Client: An arginine sits on one strand of this target, near a tyrosine and several hydrophobic side chains. The protein is a DUF3892 domain-containing protein from Bacillota, and the binder is a nanobody.

Target: MKAIKIKMKRNCGDSRNVQDIDSIYIDAANTYWKKSEVYDYLQKFPKTITVNIAPYPYLIPAMSIQGEKYVRSAANGTSKDNLLMLPRE

Starting nanobody: EVQLVESGGRLVRTGGSLRLSCAASGFTVSTANVGWFRQAPGKEREVVAAIFRKSGKITHASFVKGRFTISRDNAKNTVYLQMNSLKPEDTAVYYCAADRSATPDDDWGFIYWGQGTQVTVSS

Folding the sequences together gives this model.
């Protein structure tokens, strides 16, 4: 499955922090999943979702210091994370 | 290979004290964010306390209310959770977690986890 676009949290439209992502559009599901749903899926089925931007890194589940479930790319969790480079809605 | 091994969990009475240890290998604890999380049966995992690499800042969850203290021993490459005034609601599996992200200013996530140590507080 591929992550092809993202929705940011309210008032975070220009953010470069992956933790400010609200939802991720999954191509095979043809809909947005909440980041917590992507997290739970990847705990059961690791390395099954890639970011649709070269080099197509896997998404990995991560937990913030506030205990929030989210996801980042396997190669990067920075402001240059490929997940943040997806089209935003 | 990154490993985190928790120890020290046991049965204690209400009001008791306990020290948990998290022995780390494959990285130096002073170069990482390290935290303690807990999970009670049927509940989601929640943060207890953490030490941030970037600032050295310590944070605690509000339910701790000064009862727990996180610390580290660099010589032993180990992080501790000192738990005082224990209550039955503190009963949970306690997990050590780490974040070794290369970029300290952005999004840090705990992705390395130990197997957990059981803490049980009897009334």
């Amino acid at each position: 499955m591929k992550a092809i676009k993202i929705k940011m949290k309210r008032n975070c439209g220009d953010s470069r922090n992956v933790q400010d992502i609200d939802s991720i559009y999954i191509d095979a599901a043809n809909t947005y999943w909440k980041k917590s749903e992507v997290y739970d899926y990847l705990q059961k089925f690791p390395k099954t979702i890639t970011v649709n931007i070269a080099p197509y890194p896997y998404l990995i589940p991560a937990m913030s210091i506030q205990g929030e479930k989210y996801v980042r790319s396997a190669a990067n969790g920075t402001s240059k994370d490929n997940l943040l480079m997806l089209p935003r809605e | 290979e990154v490993q985190l091994v928790e120890s020290g969990g046991r049965l204690v009475r209400t009001g008791g004290s306990l020290r948990l240890s998290c022995a780390a290998s494959g990285f130096t604890v002073s170069t990482a964010n390290v935290g303690w999380f807990r999970q009670a049966p049927g509940k989601e995992r929640e943060v207890v306390a953490a030490i941030f690499r970037k600032s050295g800042k310590i944070t605690h969850a509000s339910f701790v209310k000064g009862r727990f203290t996180i610390s580290r021993d660099n010589a032993k490459n180990t992080v501790y959770l000192q738990m005082n005034s224990l209550k039955p609601e503190d009963t949970a599996v306690y997990y050590c977690a780490a974040d070794r992200s290369a970029t300290p200013d952005d999004d840090w996530g705990f992705i390395y986890w130990g197997q957990g140590t059981q803490v049980t507080v009897s009334s």

Consultant: Nothing here comes from an experiment; the structures and the effects on binding are all computed. Numbering runs sequentially along each chain, without an antibody scheme.

Client: What does T59D/F110W, in CDR2 and CDR3, do?

Consultant: The modelled interaction gets weaker, so the starting design remains the incumbent. The mutations add a negative charge and enlarge an aromatic ring, but neither design has a reliable placement on the target, so contacts cannot explain the difference.

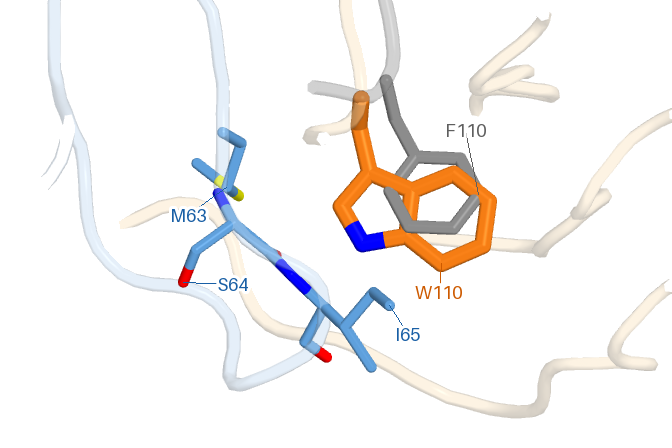
F110W beside target M63, S64 and I65, with the old side chain gray, the new one orange and target residues blue. Only one of the repeated predictions is pictured each time, with dashes for its possible hydrogen bonds; some don't hold up in repeat predictions, and the text doesn't count them.

Client: And S101T/G109S, both in CDR3?

Consultant: This pair is computed to be favorable and becomes the incumbent. The nanobody now takes a definite position: its T101 hydrogen-bonds to target R72 and rests against A75, while its S109 hydrogen-bonds to target Y70. Small hydroxyl side chains plausibly suit these polar partners, though neither mutation can be credited alone.

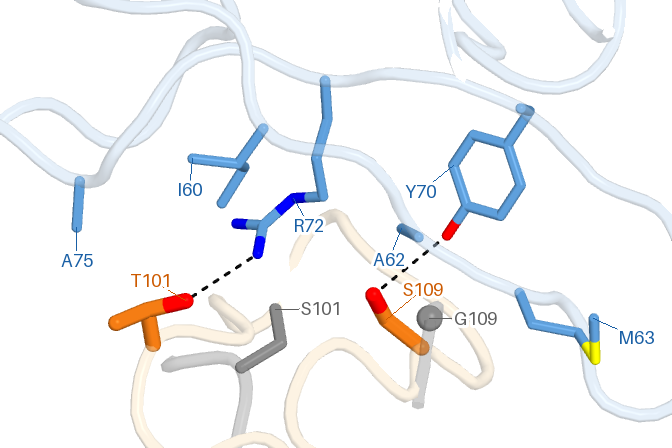
S101T/G109S with target Y70, R72 and A75.

Client: What about two new aromatics in CDR3, D99W/D107F?

Consultant: That design is predicted to bind far more weakly. In the incumbent, D99 forms a salt bridge with target R72, and D107 grazes target N17. Neither ring can replace a carboxylate's charge pairing, which may be why no clear binding mode remains.

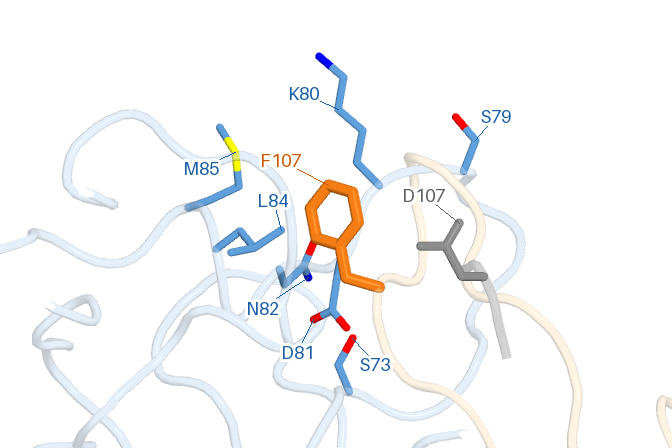
D107F, overlaid on the earlier pose, near target S79, K80, D81 and L84.

Client: How does P104N/W108Q/I111V fare in the same loop?

Consultant: The modelled interaction gets stronger, and all three mutations carry forward. Binder position 104 has no lasting contact before or after. W108 lay against target I65, with a backbone hydrogen bond to Q19, whereas Q108 only skims that area. The smaller V111 keeps isoleucine's packing against target I60 and A62. The gains come elsewhere: binder F52, D105 and D106 now meet target I65, K80 and V18, respectively, suggesting that the loops settle differently.

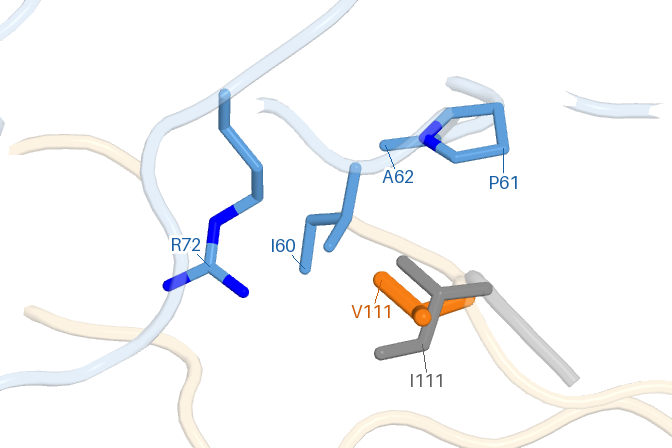
I111V with target I60, P61, A62 and R72.

Client: What happens with T101Q/D106F/S109Y?

Consultant: Predicted binding is much weaker, and the placement becomes uncertain. Binder D106 hydrogen-bonds to target Q19 and Y70, which a phenylalanine side chain cannot do. Glutamine may also disturb T101's bond to target R72, and tyrosine may crowd the spot where S109 lightly meets the target's strands.

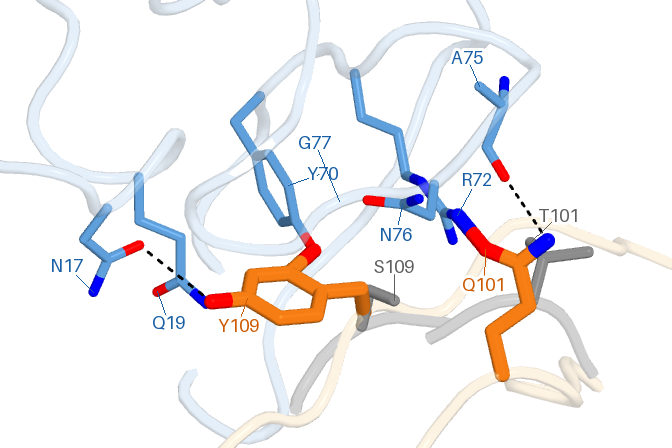
T101Q/S109Y with target Q19, Y70, R72 and A75.

Client: And F52L/S109T/V111A?

Consultant: The combination is computed to be strongly unfavorable, leaving no dependable pose. It shrinks CDR2's F52, which touches target I65, and V111, which covers target I60 and A62, while adding a branch at 109. Lost hydrophobic packing at 111 is one possible cause.

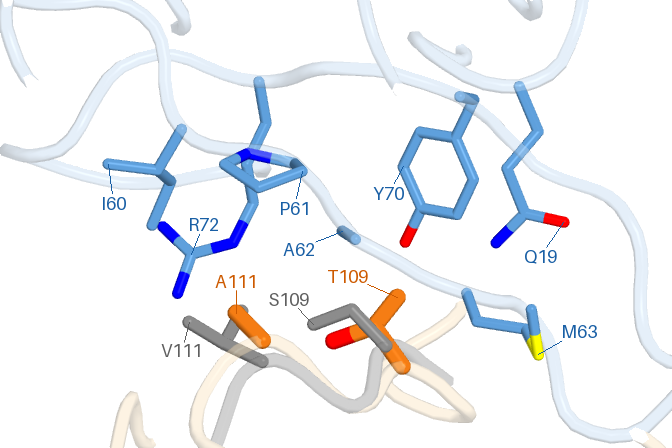
S109T/V111A with target I60, A62, Y70 and R72.

Client: What comes of A102G/D105Y in CDR3?

Consultant: The modelled interaction gets far weaker. Binder A102 only brushes target R72, but D105 forms a salt bridge with target K80. Tyrosine removes that charge and glycine can loosen the loop; either could explain why the nanobody no longer settles.

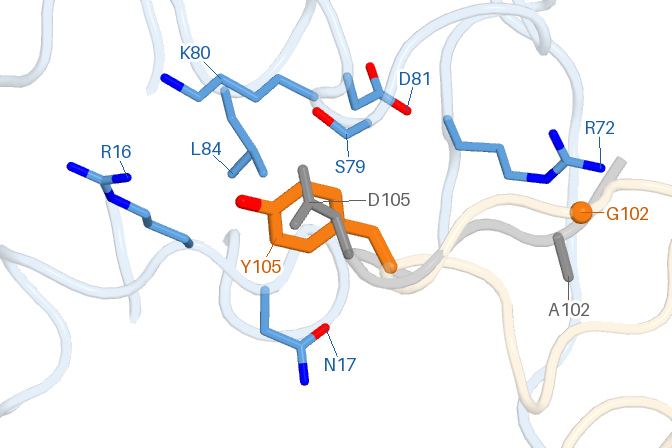
A102G/D105Y with target R16, R72 and K80.

Client: Suppose Q108W/S109G restores two starting residues?

Consultant: The design is predicted to bind more weakly. Both positions touch the target only lightly before and after, yet binder T101, D105 and D106 lose their packing against target A75, K80 and V18. The incumbent's Q108 and S109 may therefore act through loop shape.

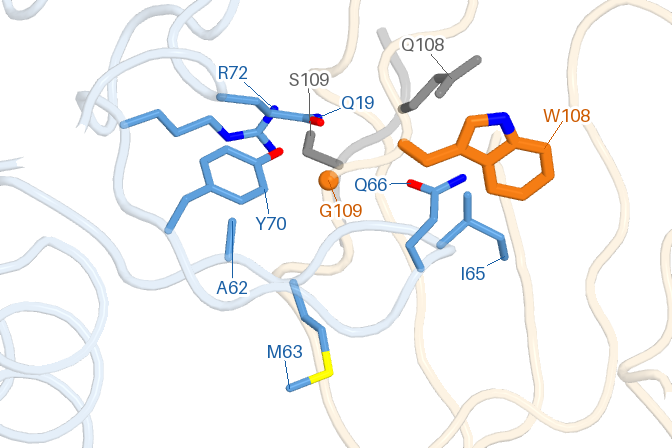
Q108W/S109G with target M63, I65, Y70 and R72.

Client: How about D105E/S109D/V111I?

Consultant: It is computed to be highly unfavorable, with no trustworthy placement. Glutamate keeps the charge that D105 offers target K80 but lengthens its reach. The other mutations add an acid near target Y70 and R72 and bulk at I60 and A62. Poorer fit is plausible, but its source is unresolved.

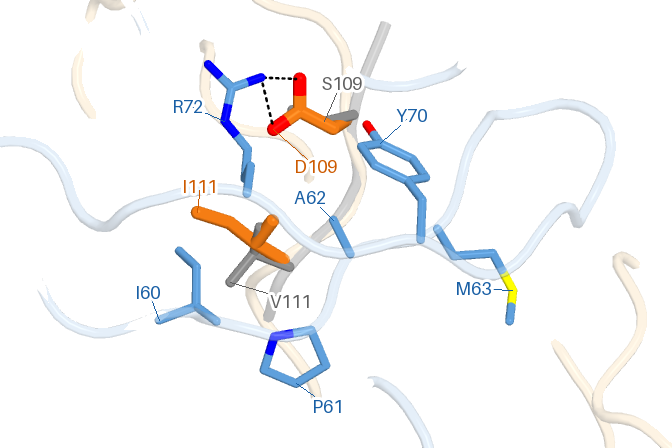
S109D/V111I with target I60, A62, Y70 and R72.

Client: What does A50L/D99E/F110W give?

Consultant: Much weaker predicted binding and no settled pose. CDR2's A50 grazes target I65, and D99 pairs with target R72. Binder F110 lies against I65 while its backbone hydrogen-bonds to that of target M63. All three replacements are larger, so they may upset this spacing despite their similar chemistry.

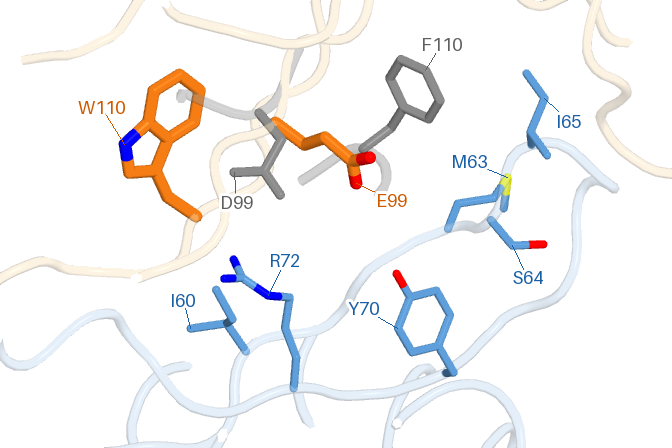
D99E/F110W, overlaid on the earlier pose, with target M63, I65 and R72.

Client: And T103Q/D105Y?

Consultant: The modelled interaction weakens sharply, and the binding mode is lost. Binder T103, just touching target S79, becomes longer, and tyrosine again removes the acid facing target K80. That repetition casts suspicion on D105Y without isolating it.

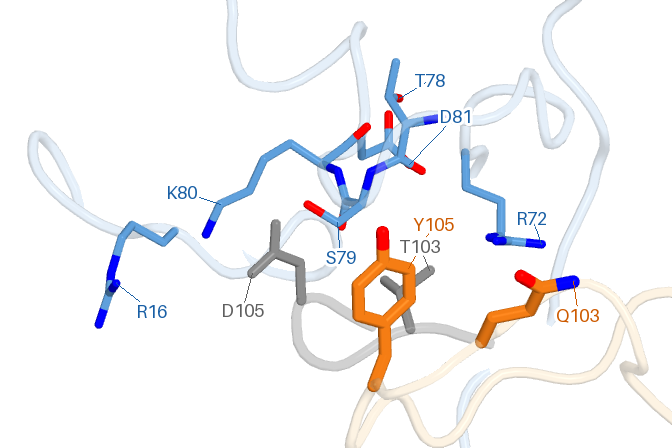
T103Q/D105Y, overlaid on the earlier pose, with target S79, K80 and D81.

Client: What about T103S/D105N/F110V?

Consultant: This design is predicted to bind far more weakly and cannot be placed reliably. Asparagine resembles aspartate in shape but cannot form the salt bridge to target K80. Valine offers target I65 less surface than phenylalanine does, and serine drops a methyl near target S79. Any of these could contribute.

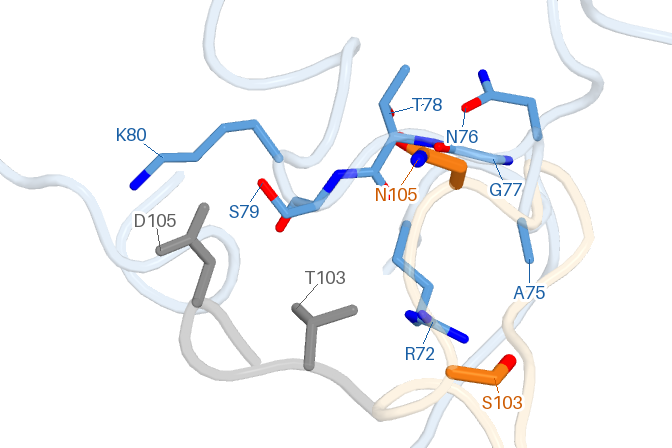
T103S/D105N, overlaid on the earlier pose, with target T78, S79 and K80.

Client: How does T101R/F110V compare?

Consultant: It is computed to be very unfavorable, with no clear pose. A long positive side chain replaces the threonine bonded to target R72, inviting repulsion, and the binder also gives up its ring against target I65.

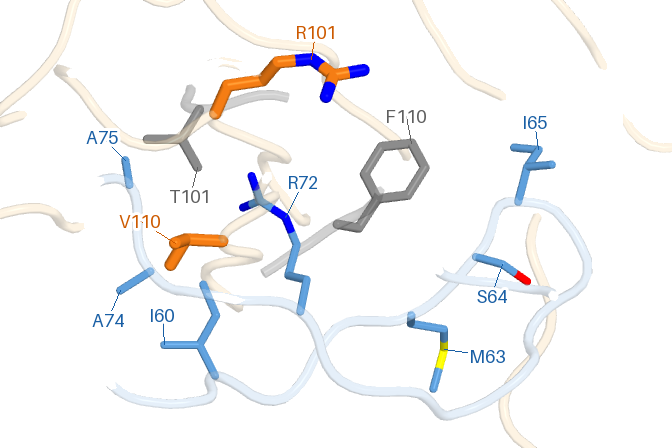
T101R/F110V, overlaid on the earlier pose, with target I65, R72 and A75.

Client: And A102G/D106S/F110Y?

Consultant: Predicted binding falls steeply, and the placement is uncertain. Serine may be too short to reproduce D106's bonds to target Q19 and Y70. Tyrosine adds a polar group to the ring beside target I65, while glycine adds flexibility near target R72.

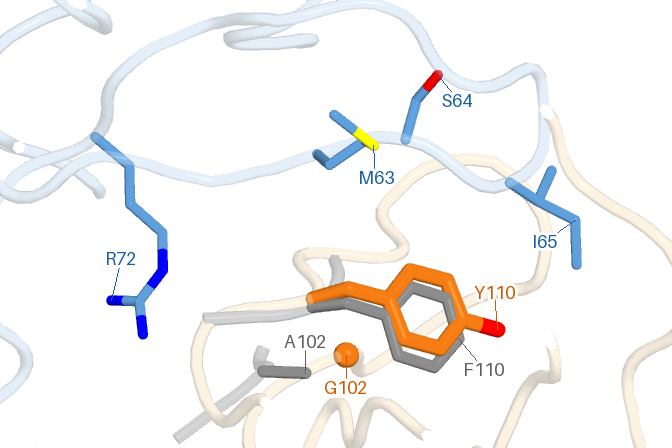
A102G/F110Y with target M63, I65 and R72.

Client: What is the effect of D105E/F110R?

Consultant: The modelled interaction gets much weaker, again without a reliable pose. Charged arginine seems a poor partner for hydrophobic target I65, and the longer acid may fit less well against target K80.

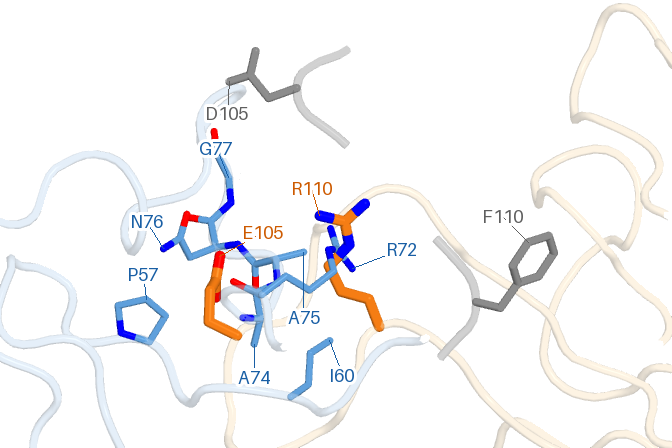
D105E/F110R, overlaid on the earlier pose, with target I60, R72 and A75.

Client: What about F52N/S55T/K57S, all in CDR2?

Consultant: This design is predicted to bind far more tightly and becomes the incumbent. The mutated residues' contacts do not explain it: N52 gives up phenylalanine's packing against target I65, and positions 55 and 57 make no consistent contact in either design. Elsewhere, binder T59 now meets target I65 and T103 settles against target S79 and K80, although T101 leaves target A75. The three mutations together may allow a better seating.

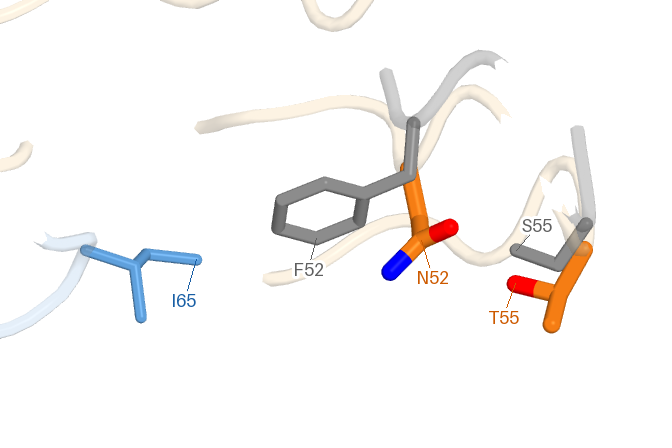
F52N/S55T with target I65.

Client: And N104S/S109D/V111I on that background?

Consultant: It is computed to be strongly unfavorable. Locally it looks attractive: binder D109 gains a salt bridge to target R72 and a hydrogen bond to Y70, and I111 adds packing against R72. But N104's backbone bond and packing with target S79 disappear, leaving S104 to graze target T78. Binder T103 also loses target S79 and K80, and D105 loses a salt bridge to target R16. The losses along the target's loops apparently outweigh the gains on its strand.

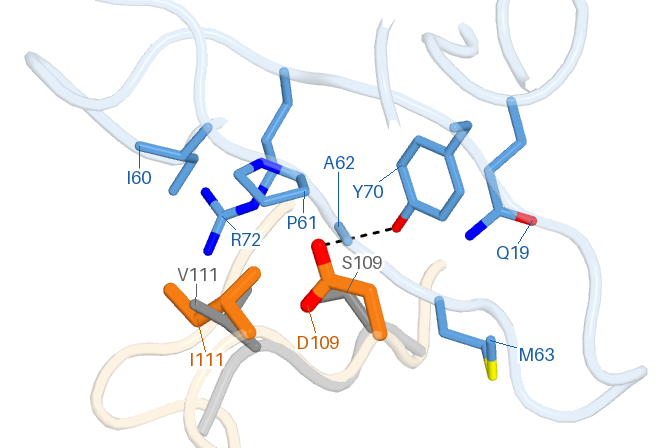
S109D/V111I with target I60, A62, Y70 and R72.

Client: What does T101S/D105Y/F110Y do?

Consultant: The design is predicted to bind much more weakly, with no definite pose. The incumbent's D105 pairs with target R16, hydrogen-bonds to the backbones of V18 and D81, and nestles against K80, D81 and L84. A bulky neutral ring probably suits that niche poorly, although the mutations also alter the binder's contacts with target R72 and I65.

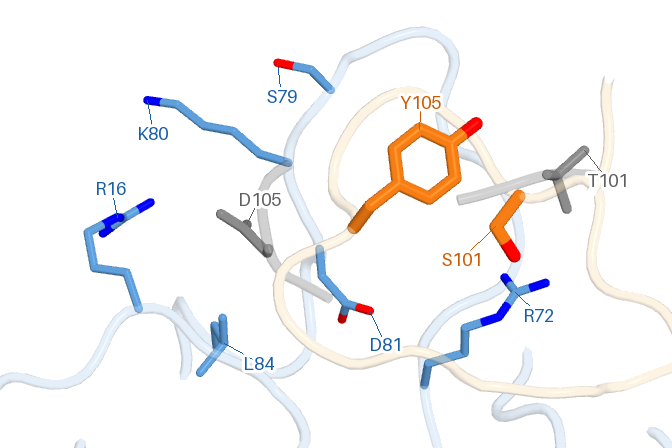
T101S/D105Y, overlaid on the earlier pose, with target R16, R72, K80 and L84.

Client: Which design comes out best overall?

Consultant: The one carrying F52N/S55T/K57S/S101T/P104N/W108Q/G109S/I111V: EVQLVESGGRLVRTGGSLRLSCAASGFTVSTANVGWFRQAPGKEREVVAAINRKTGSITHASFVKGRFTISRDNAKNTVYLQMNSLKPEDTAVYYCAADRTATNDDDQSFVYWGQGTQVTVSS

It is predicted to bind far more tightly than the start, with moderate confidence in the modelled interface.

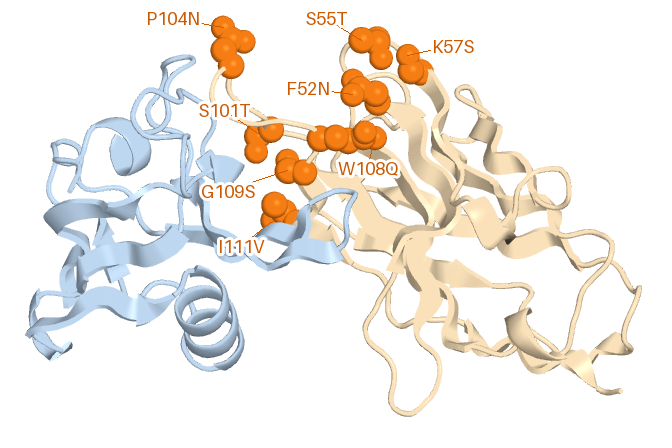
The whole final complex, with the target pale blue, the binder pale orange and side chains that differ from the start as orange spheres.

Client: So what does this target want from a binder?

Consultant: The predictions favor a CDR3 with short, well-placed acids: D99 for target R72, D105 for target R16 and the niche around K80, D106 for target Q19 and Y70, and D107 for target N17. Compact polar residues accompany them, with T101 bonding to target R72, and T103 and N104 lying along the target's S79 loop.

They also favor hydrophobic side chains of matched size: F110 against target I65, with its backbone bonded to M63, and V111 over target I60 and A62. Framework F37 and W113 cover target M63, while framework V47 and CDR2's T59 meet target I65. The binder's Q108/S109 pair and N52/T55/S57 group are favored despite little direct contact.

Designs that replace those aspartates, swap F110 or enlarge 101 or 109 all have weaker predicted binding, though the mutations come in groups and individual blame is uncertain. Avoid, too, buying one new salt bridge at the cost of contacts along the rest of the loop.